The surface this minibinder covers is a patchwork of loops and short stretches of helix on a fungal-type protein kinase domain-containing protein from Agaricales. One loop comes from near the start of the target chain and another from near its end, and a helix from the middle of the sequence completes the site. Together they present hydrophobic side chains, exposed backbone groups and several charges.

The target sequence is: MPWPEGVVEQFEIVDLYTSEESEFYGPFNSLLADLFPSSEHYQVSPQAKRIDESLDFTFQYIVRRRLIPVFFLEIKTFRSLTLLSARGSADNEMRRSFREFASGTTPIPTLYGLSAFGPQFCVYVFQSDTRRIDPPAIARDLVVINDTAPADRWAYNLLEPTGEAKLREIVNAVKGMSAGL

The starting binder, 63 residues long, is: GPRSRAMRMVDAVADNLDDYGSYGDAVEAVLPALRAAPSEEEQAEILKVFQKRFREWKARKAQ

This is the structural model for those sequences.
Amino acid sequence: MPWPEGVVEQFEIVDLYTSEESEFYGPFNSLLADLFPSSEHYQVSPQAKRIDESLDFTFQYIVRRRLIPVFFLEIKTFRSLTLLSARGSADNEMRRSFREFASGTTPIPTLYGLSAFGPQFCVYVFQSDTRRIDPPAIARDLVVINDTAPADRWAYNLLEPTGEAKLREIVNAVKGMSAGL
Amino acid sequence: GPRSRAMRMVDAVADNLDDYGSYGDAVEAVLPALRAAPSEEEQAEILKVFQKRFREWKARKAQ
Repeated sequence: MPWPEGVVEQFEIVDLYTSEESEFYGPFNSLLADLFPSSEHYQVSPQAKRIDESLDFTFQYIVRRRLIPVFFLEIKTFRSLTLLSARGSADNEMRRSFREFASGTTPIPTLYGLSAFGPQFCVYVFQSDTRRIDPPAIARDLVVINDTAPADRWAYNLLEPTGEAKLREIVNAVKGMSAGL
Repeated sequence: GPRSRAMRMVDAVADNLDDYGSYGDAVEAVLPALRAAPSEEEQAEILKVFQKRFREWKARKAQ
């Protein structure tokens, strides 16, 4: 099922070369509110997290059902997708977020996260019982020698049919697991 | 100087916008050009050309 026309228009308006991640916050907010409505007891919350001792922040949306985290999304600019360092940083930030969520109560068996560079995305999956995160970590040292940060990891586009279907599959899985919360 | 391979790639996408079923399909078709670009400056030009051509194409389709 296609996204609402208004959501698609919001993504189309964003200058793809923008260096401002915040240009993507509105379109993603509209998308997440459509996918996880408050009428089903979901809350979509923005959060800026400090990166350790850095002055830099990771921006994310956290989706909660009845105040329990069930999904999250981290946003980078589309222009950054071609940069090895940006892909490595995005992977590190996702993995840090899973560790933080996993330090609390995890009442659902699987936690999904989405890593997005504009409309391009990768699905991350955390299994509560094994504490495994997929896809596997990008090796930092190999970036110096080879381009080992897989460019094809962010292979879905949320504005084309396969990406739309993939995201809806994930949302349905999240809702199925969280229905008893 | 001469038109780069990356710029020729985005020209090909822009010349064939009727072949893509969505904005997302078209954006994905530009990714190889971005990877081929020799500089951030050329990446900016690629995206500028693409989005200008896409908006013009969409306006023609809406009549």

All structures and binding outcomes here come from computation, not measurement.

The binder meets the target mainly through its second and third helices. Around the start of helix 2, binder Ser22 and Gly24 hydrogen-bond to the backbone of target Leu159, and further along, binder Val27, Leu31 and Leu34 gather around target Phe78. Helix 3 follows the target segment from Glu12 to Tyr17. Each candidate is made from the best design so far, the incumbent, and judged against it.

The starting binder is first altered by Ala44→Trp, and its predicted grip on the target loosens sharply. Ala44, in helix 3, rests its methyl group against target Tyr17. With tryptophan there, the binder cannot be placed on the target with confidence, so there are no new contacts to read. The likely difficulty is that a bulky indole ring does not fit where a methyl group sits.

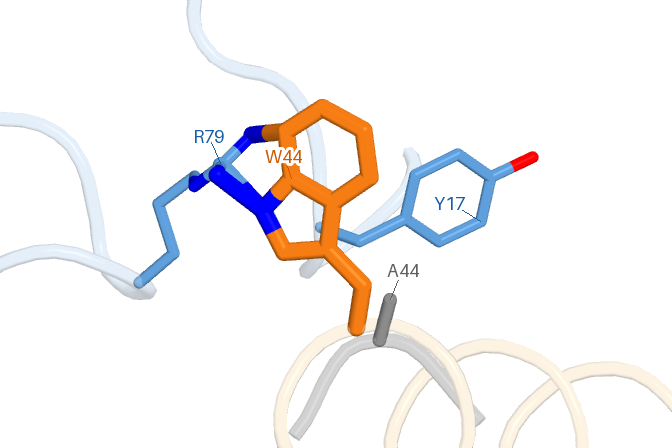
Ala44→Trp, with the old side chain in gray, the new one in orange, and target Tyr17 and Arg79 in blue. These views use one predicted model apiece and draw its polar contacts as dashes; the text goes by what most predictions agree on, which may be fewer bonds.

Checked in silico, Tyr23→Arg + Glu28→Asp looks like a major downgrade. In the incumbent's helix 2, Tyr23 lies against target Glu12 and Leu159, while Glu28 hydrogen-bonds to the backbone of target Asn157. The candidate has no dependable bound model. Arginine gives up an aromatic face and aspartate shortens the reach of the acid, and either could be responsible.

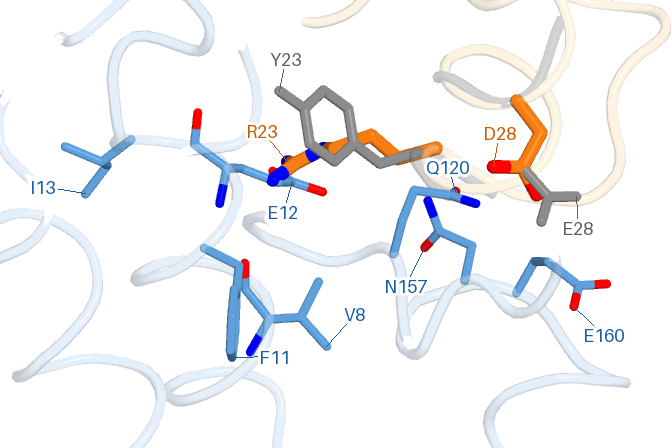
Tyr23→Arg + Glu28→Asp laid onto the incumbent's pose, near target Phe11, Glu12, Asn157 and Glu160.

When Asp25→Glu is applied, binding to the target is predicted to strengthen. Asp25, early in helix 2, touches target Glu160 and brings like charges close together. Glutamate keeps the packing, reaches target Pro161 as well, and no longer shows that close approach of charges. Its extra methylene probably lets the carboxylate turn away while the carbon chain stays in contact. Elsewhere, binder Glu40 gains a contact with target Leu83. This candidate becomes the incumbent.

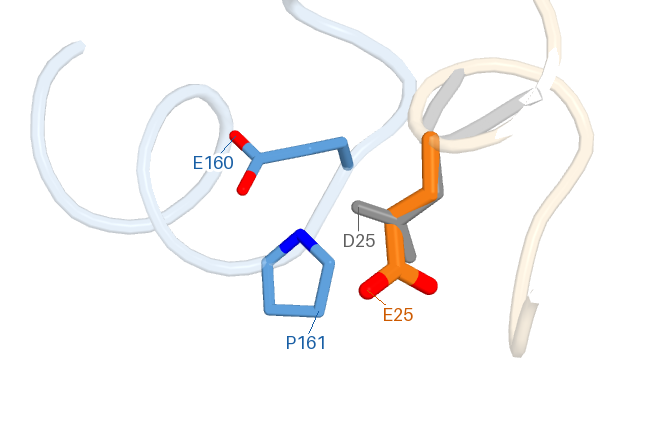
Asp25→Glu beside target Glu160 and Pro161.

Predicted affinity following Gln51→Asn turns out far lower. From helix 3, Gln51 hydrogen-bonds to the backbone of target Val14 and Leu16, whereas the asparagine version finds no reliable placement. The amide group is the same, but its tether is one carbon shorter. Hydrogen bonds demand the proper distance and angle, so asparagine plausibly falls short of the target loop.

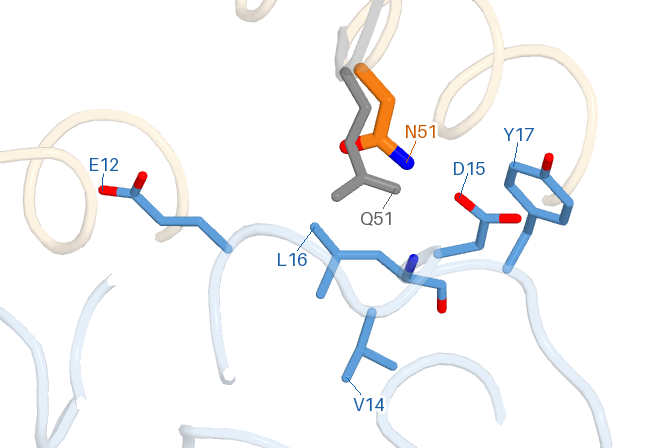
Gln51→Asn overlaid on the incumbent's pose, with target Val14, Asp15 and Leu16.

The binder is next altered by Gly24→Arg, which greatly loosens its modelled grip. Gly24 makes a backbone-to-backbone hydrogen bond with target Leu159, bringing the start of helix 2 very near the target. No convincing complex emerges with arginine. Glycine may be useful here precisely because it has no side chain to hold the backbones apart.

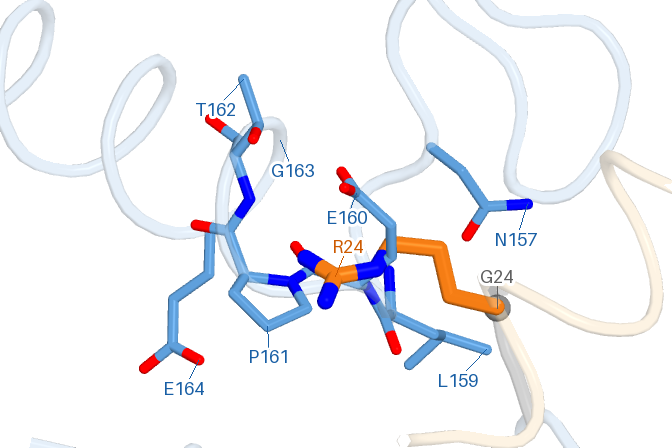
Gly24→Arg superimposed on the incumbent's pose, near target Asn157, Leu159, Glu160 and Pro161.

Tested computationally, Glu28→Leu looks like an upgrade. Binder Glu28 hydrogen-bonds to the backbone of target Asn157, but also puts a negative charge near target Glu160. Leucine gives up the hydrogen bond and lies against both residues. Removing the repulsion and adding nonpolar packing apparently outweigh the lost bond, and binder Leu34 also picks up a contact with target Thr82. Leu28 is carried forward with Glu25.

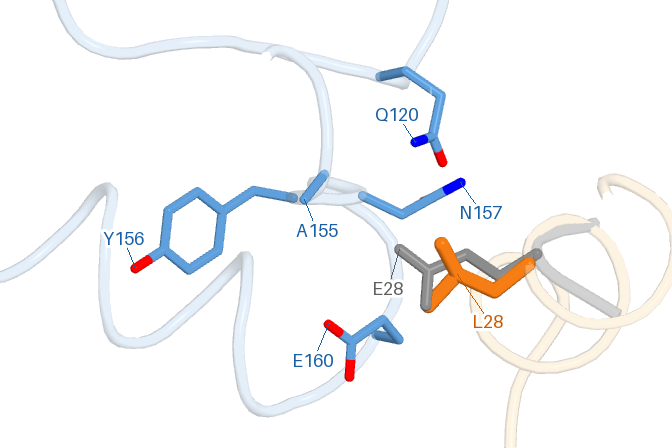
Glu28→Leu with target Gln120, Asn157 and Glu160.

When Gly24→Leu + Arg35→Tyr is applied, binding is expected to weaken severely. These positions lie toward opposite ends of helix 2, with Gly24 bonded to target Leu159 and Arg35 touching target Thr148. How the candidate would sit is uncertain. Crowding at position 24 would agree with the arginine result there, although a contribution from Tyr35 cannot be excluded.

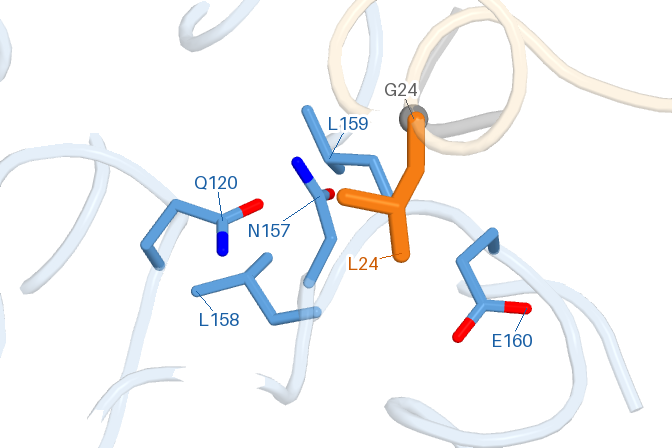
Gly24→Leu laid onto the incumbent's pose, beside target Asn157, Leu158, Leu159 and Glu160.

Computed affinity following Leu47→Asp is much lower. Leu47 projects from helix 3 into a hydrophobic cluster formed by target Leu16, Tyr17 and Phe78, and the aspartate variant yields no trustworthy complex. Burying a carboxylate means stripping away its water, a cost this cluster probably cannot repay.

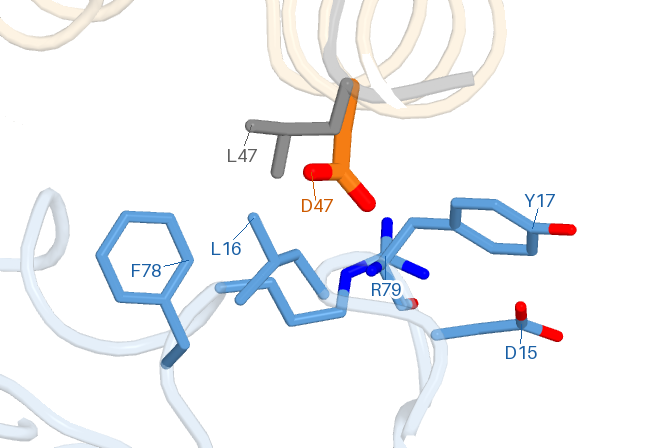
Leu47→Asp overlaid on the incumbent's pose, among target Leu16, Tyr17 and Phe78.

The binder is altered by Tyr23→Phe, and its predicted hold becomes far weaker. Binder Tyr23 leans on target Glu12 and Leu159. Phenylalanine retains the ring and lacks only the hydroxyl, yet the binder no longer settles into a clear position. That points to a role for the hydroxyl, but the modelled contacts show no hydrogen bond from it to the target and do not explain so large a loss.

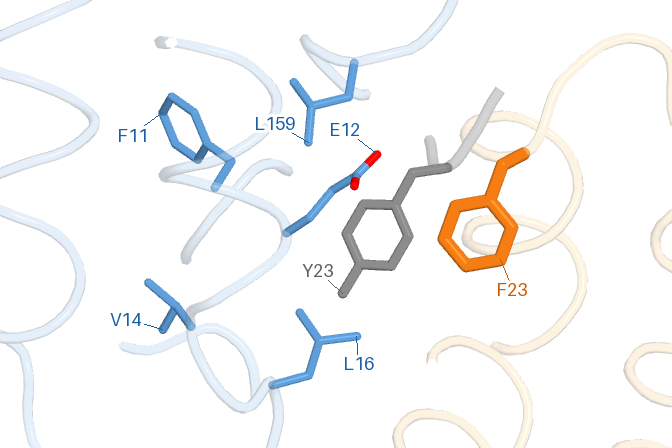
Tyr23→Phe superimposed on the incumbent's pose, with target Phe11, Glu12, Val14 and Leu159.

In silico, Leu34→Ser looks like a steep downgrade. Leu34, late in helix 2, covers target Phe78 and Thr82, while the serine candidate has no well-defined binding mode. Small and polar, serine presumably leaves this part of the target's aromatic ring uncovered. It also supports a helix less well than leucine does.

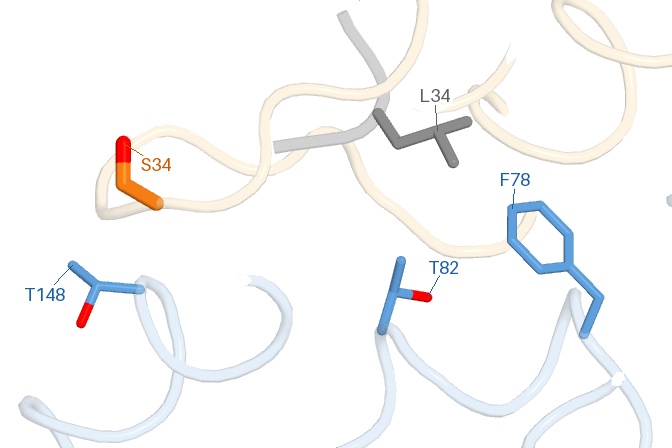
Leu34→Ser laid onto the incumbent's pose, near target Phe78, Thr82 and Thr148.

When Ala44→Asp is applied, the modelled association weakens greatly. In the current incumbent, Ala44 only grazes target Tyr17 and Arg79. An acid might seem a natural partner for that arginine, but no credible complex results. Since tryptophan and aspartate both fare badly, the position seems to suit a small, uncharged side chain, however light its contacts appear.

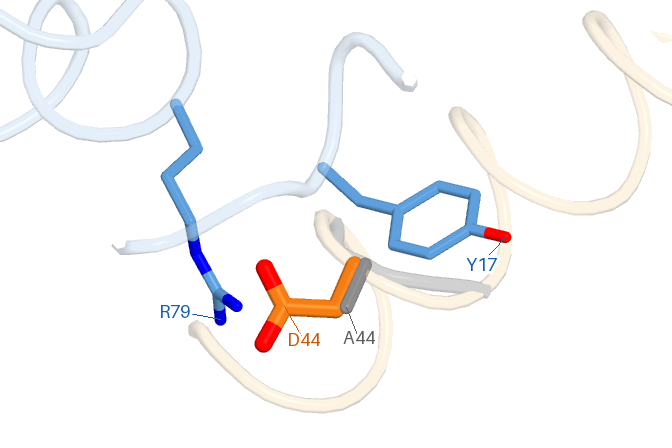
Ala44→Asp overlaid on the incumbent's pose, beside target Tyr17 and Arg79.

Predicted affinity following Leu28→Arg + Arg35→Leu turns out about the same. Binder Arg28 loses leucine's packing against target Asn157 but forms a salt bridge with target Glu160, and position 35 trades target Thr148 for Thr82. Binder Gly24 gains a hydrogen bond to target Asn157, and binder Leu31 reaches target Leu81.

Against these gains, the charge of binder Glu25 now lies close to target Glu160. Binder Glu40 and Lys48 also lose touch with target Leu83 and Tyr17, respectively, and binder Arg55 loses a salt bridge to target Asp15. The changes may simply cancel, though neither substitution can be judged alone. The incumbent stays.

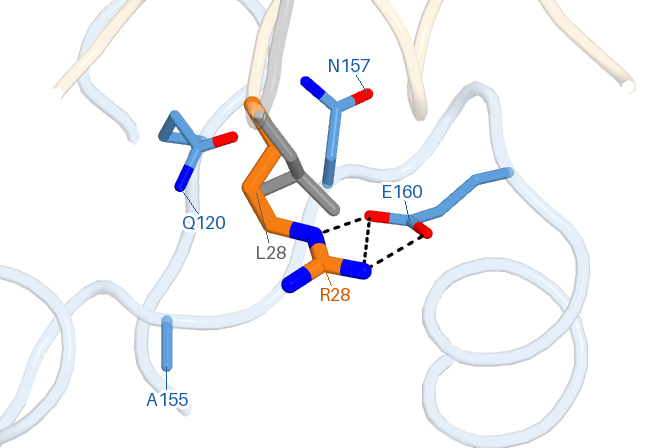
Leu28→Arg with target Gln120, Ala155, Asn157 and Glu160.

The binder is altered by Arg35→Phe + Leu47→Ile, and its predicted grip tightens. Where Arg35 touches target Thr148, Phe35 nestles against target Leu81, Thr82 and Ala151, a largely nonpolar patch well suited to an aromatic ring. Ile47 keeps leucine's contacts with target Leu16 and Tyr17 but lets go of Phe78.

Elsewhere, binder Leu31 meets target Gln120, and binder Glu40 exchanges its contact with target Leu83 for a backbone hydrogen bond to target Tyr17 and a salt bridge with target Arg79. The links from binder Lys48 to target Tyr17 and binder Arg55 to target Asp15 are lost. The ring's packing is an appealing explanation, but the credit belongs to the pair, and both substitutions enter the incumbent.

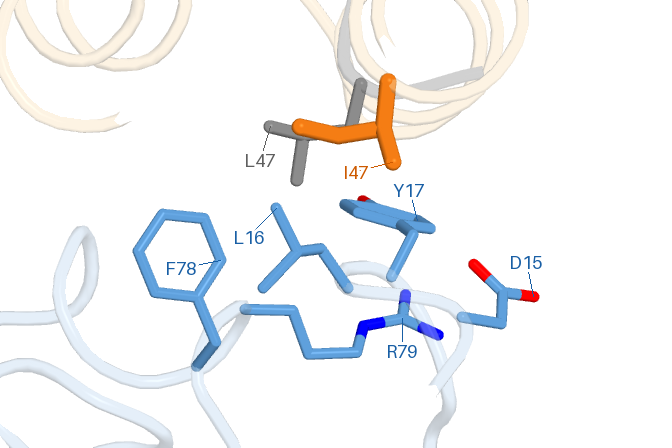
Leu47→Ile among target Leu16, Tyr17, Phe78 and Arg79.

Checked by computation, Phe35→Lys + Ile47→His looks like a large step down. Binder Phe35 covers target Leu81, Thr82 and Ala151, and binder Ile47 covers target Leu16 and Tyr17. With a charged chain at one site and a polar ring at the other, the candidate cannot be positioned reliably. Poorer hydrophobic packing at either or both is a reasonable guess.

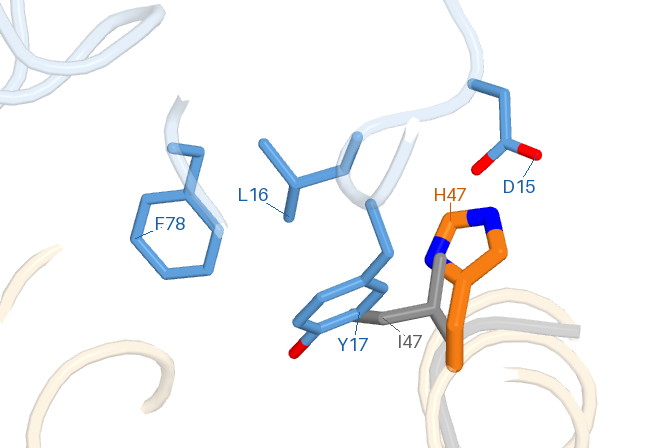
Ile47→His with target Asp15, Leu16, Tyr17 and Phe78.

When Ile47→Arg is applied, binding is predicted to weaken drastically. Isoleucine's fit against target Leu16 and Tyr17 gives way to an unresolved complex. Both a negative and a positive charge have now fared badly as single substitutions at binder position 47, which suggests that the site needs a compact hydrocarbon side chain.

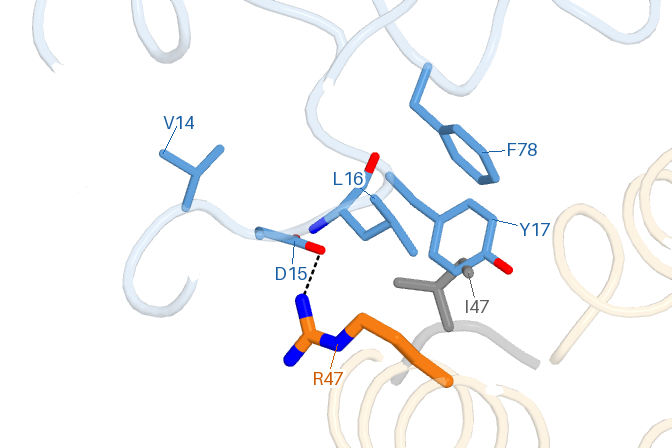
Ile47→Arg near target Val14, Asp15, Leu16, Tyr17 and Phe78.

Modelled affinity following Phe50→Ala comes out far lower. Phe50, in helix 3, rests against target Leu16, and trimming it to a methyl group leaves no convincing bound arrangement. The ring probably helps enclose that leucine, and it may also brace the binder's own helices.

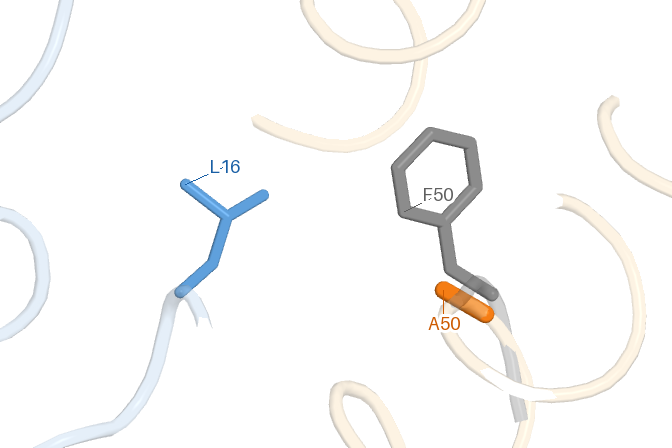
Phe50→Ala superimposed on the incumbent's pose, beside target Leu16.

The binder is altered by Leu34→Tyr + Phe54→Asn, and its computed grip slackens greatly. Binder Leu34 sits against target Phe78 and Thr82, whereas Phe54, in helix 3, only brushes target Glu12. The candidate's placement is too uncertain to interpret. Tyrosine may be too large for leucine's space, or asparagine may unsettle helix 3, and this pairing cannot distinguish the two.

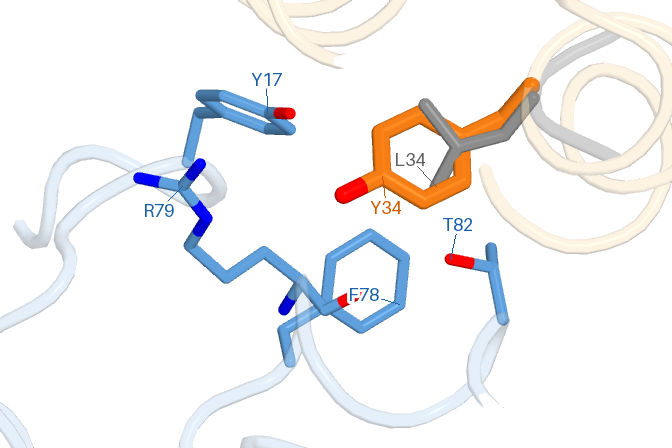
Leu34→Tyr laid onto the incumbent's pose, with target Tyr17, Phe78, Arg79 and Thr82.

Examined in silico, Glu25→Tyr looks like a severe downgrade. Tyrosine touches target Glu160 and Pro161 just as glutamate does, but binder Ser22 loses its hydrogen bond to the backbone of target Leu159. The larger ring may nudge the start of helix 2 out of position, though that lost bond may not account for the whole decline. A substitution can keep its own contacts while disturbing a neighbor's.

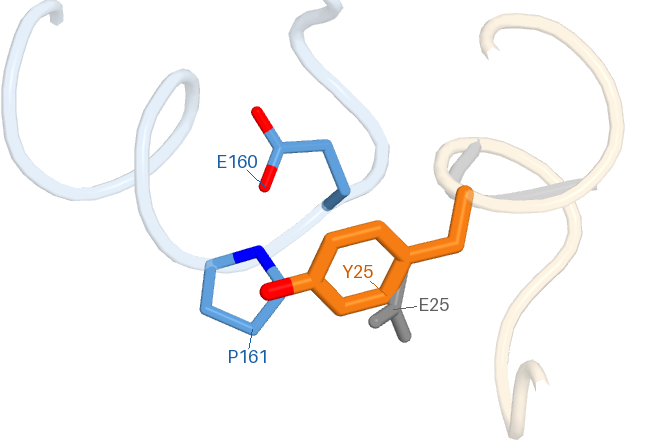
Glu25→Tyr beside target Glu160 and Pro161.

The best design overall carries Asp25→Glu + Glu28→Leu + Arg35→Phe + Leu47→Ile, and its predicted binding is far better than that of the starting binder, with a confidently modelled interface.

Its sequence is: GPRSRAMRMVDAVADNLDDYGSYGEAVLAVLPALFAAPSEEEQAEIIKVFQKRFREWKARKAQ

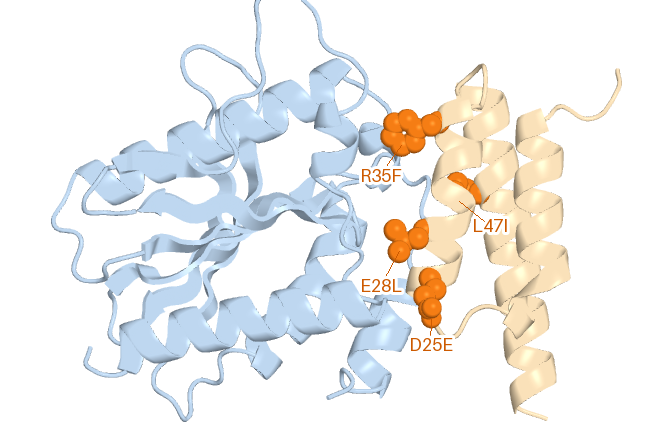
The final complex, with the target in pale blue, the binder in pale orange, and side chains that differ from the start as orange spheres.

For this target, the predictions favor a hydrophobic center flanked by well-placed hydrogen bonds. Binder Val27, Leu31 and Leu34 cover target Phe78, while leucine or isoleucine at binder position 47 and the ring of Phe50 cover target Leu16. Binder Phe35, favored in combination with Ile47, extends the cover to target Leu81, Thr82 and Ala151. Around that center, binder Ser22 and Gly24 hold the backbone of target Leu159, with tyrosine preferred at position 23 between them, and binder Gln51 supplies an amide long enough to reach the backbone of target Val14 and Leu16. Near target Glu160, the models prefer glutamate at binder position 25 and leucine over glutamate at 28. Salt bridges from binder Glu40 and Lys58 to target Arg79 and Glu12 complete the interface, although their worth is untested.

The predictions argue against adding bulk at binder position 24, bulk or negative charge at 44, and either charge at 47. They also disfavor shrinking the hydrophobic side chains at 34 and 50, placing tyrosine at 25, and holding a carboxylate close to target Glu160. At binder Tyr23 and Gln51, where even phenylalanine and asparagine are predicted to be poor substitutes, they favor keeping the side chains exactly as they are.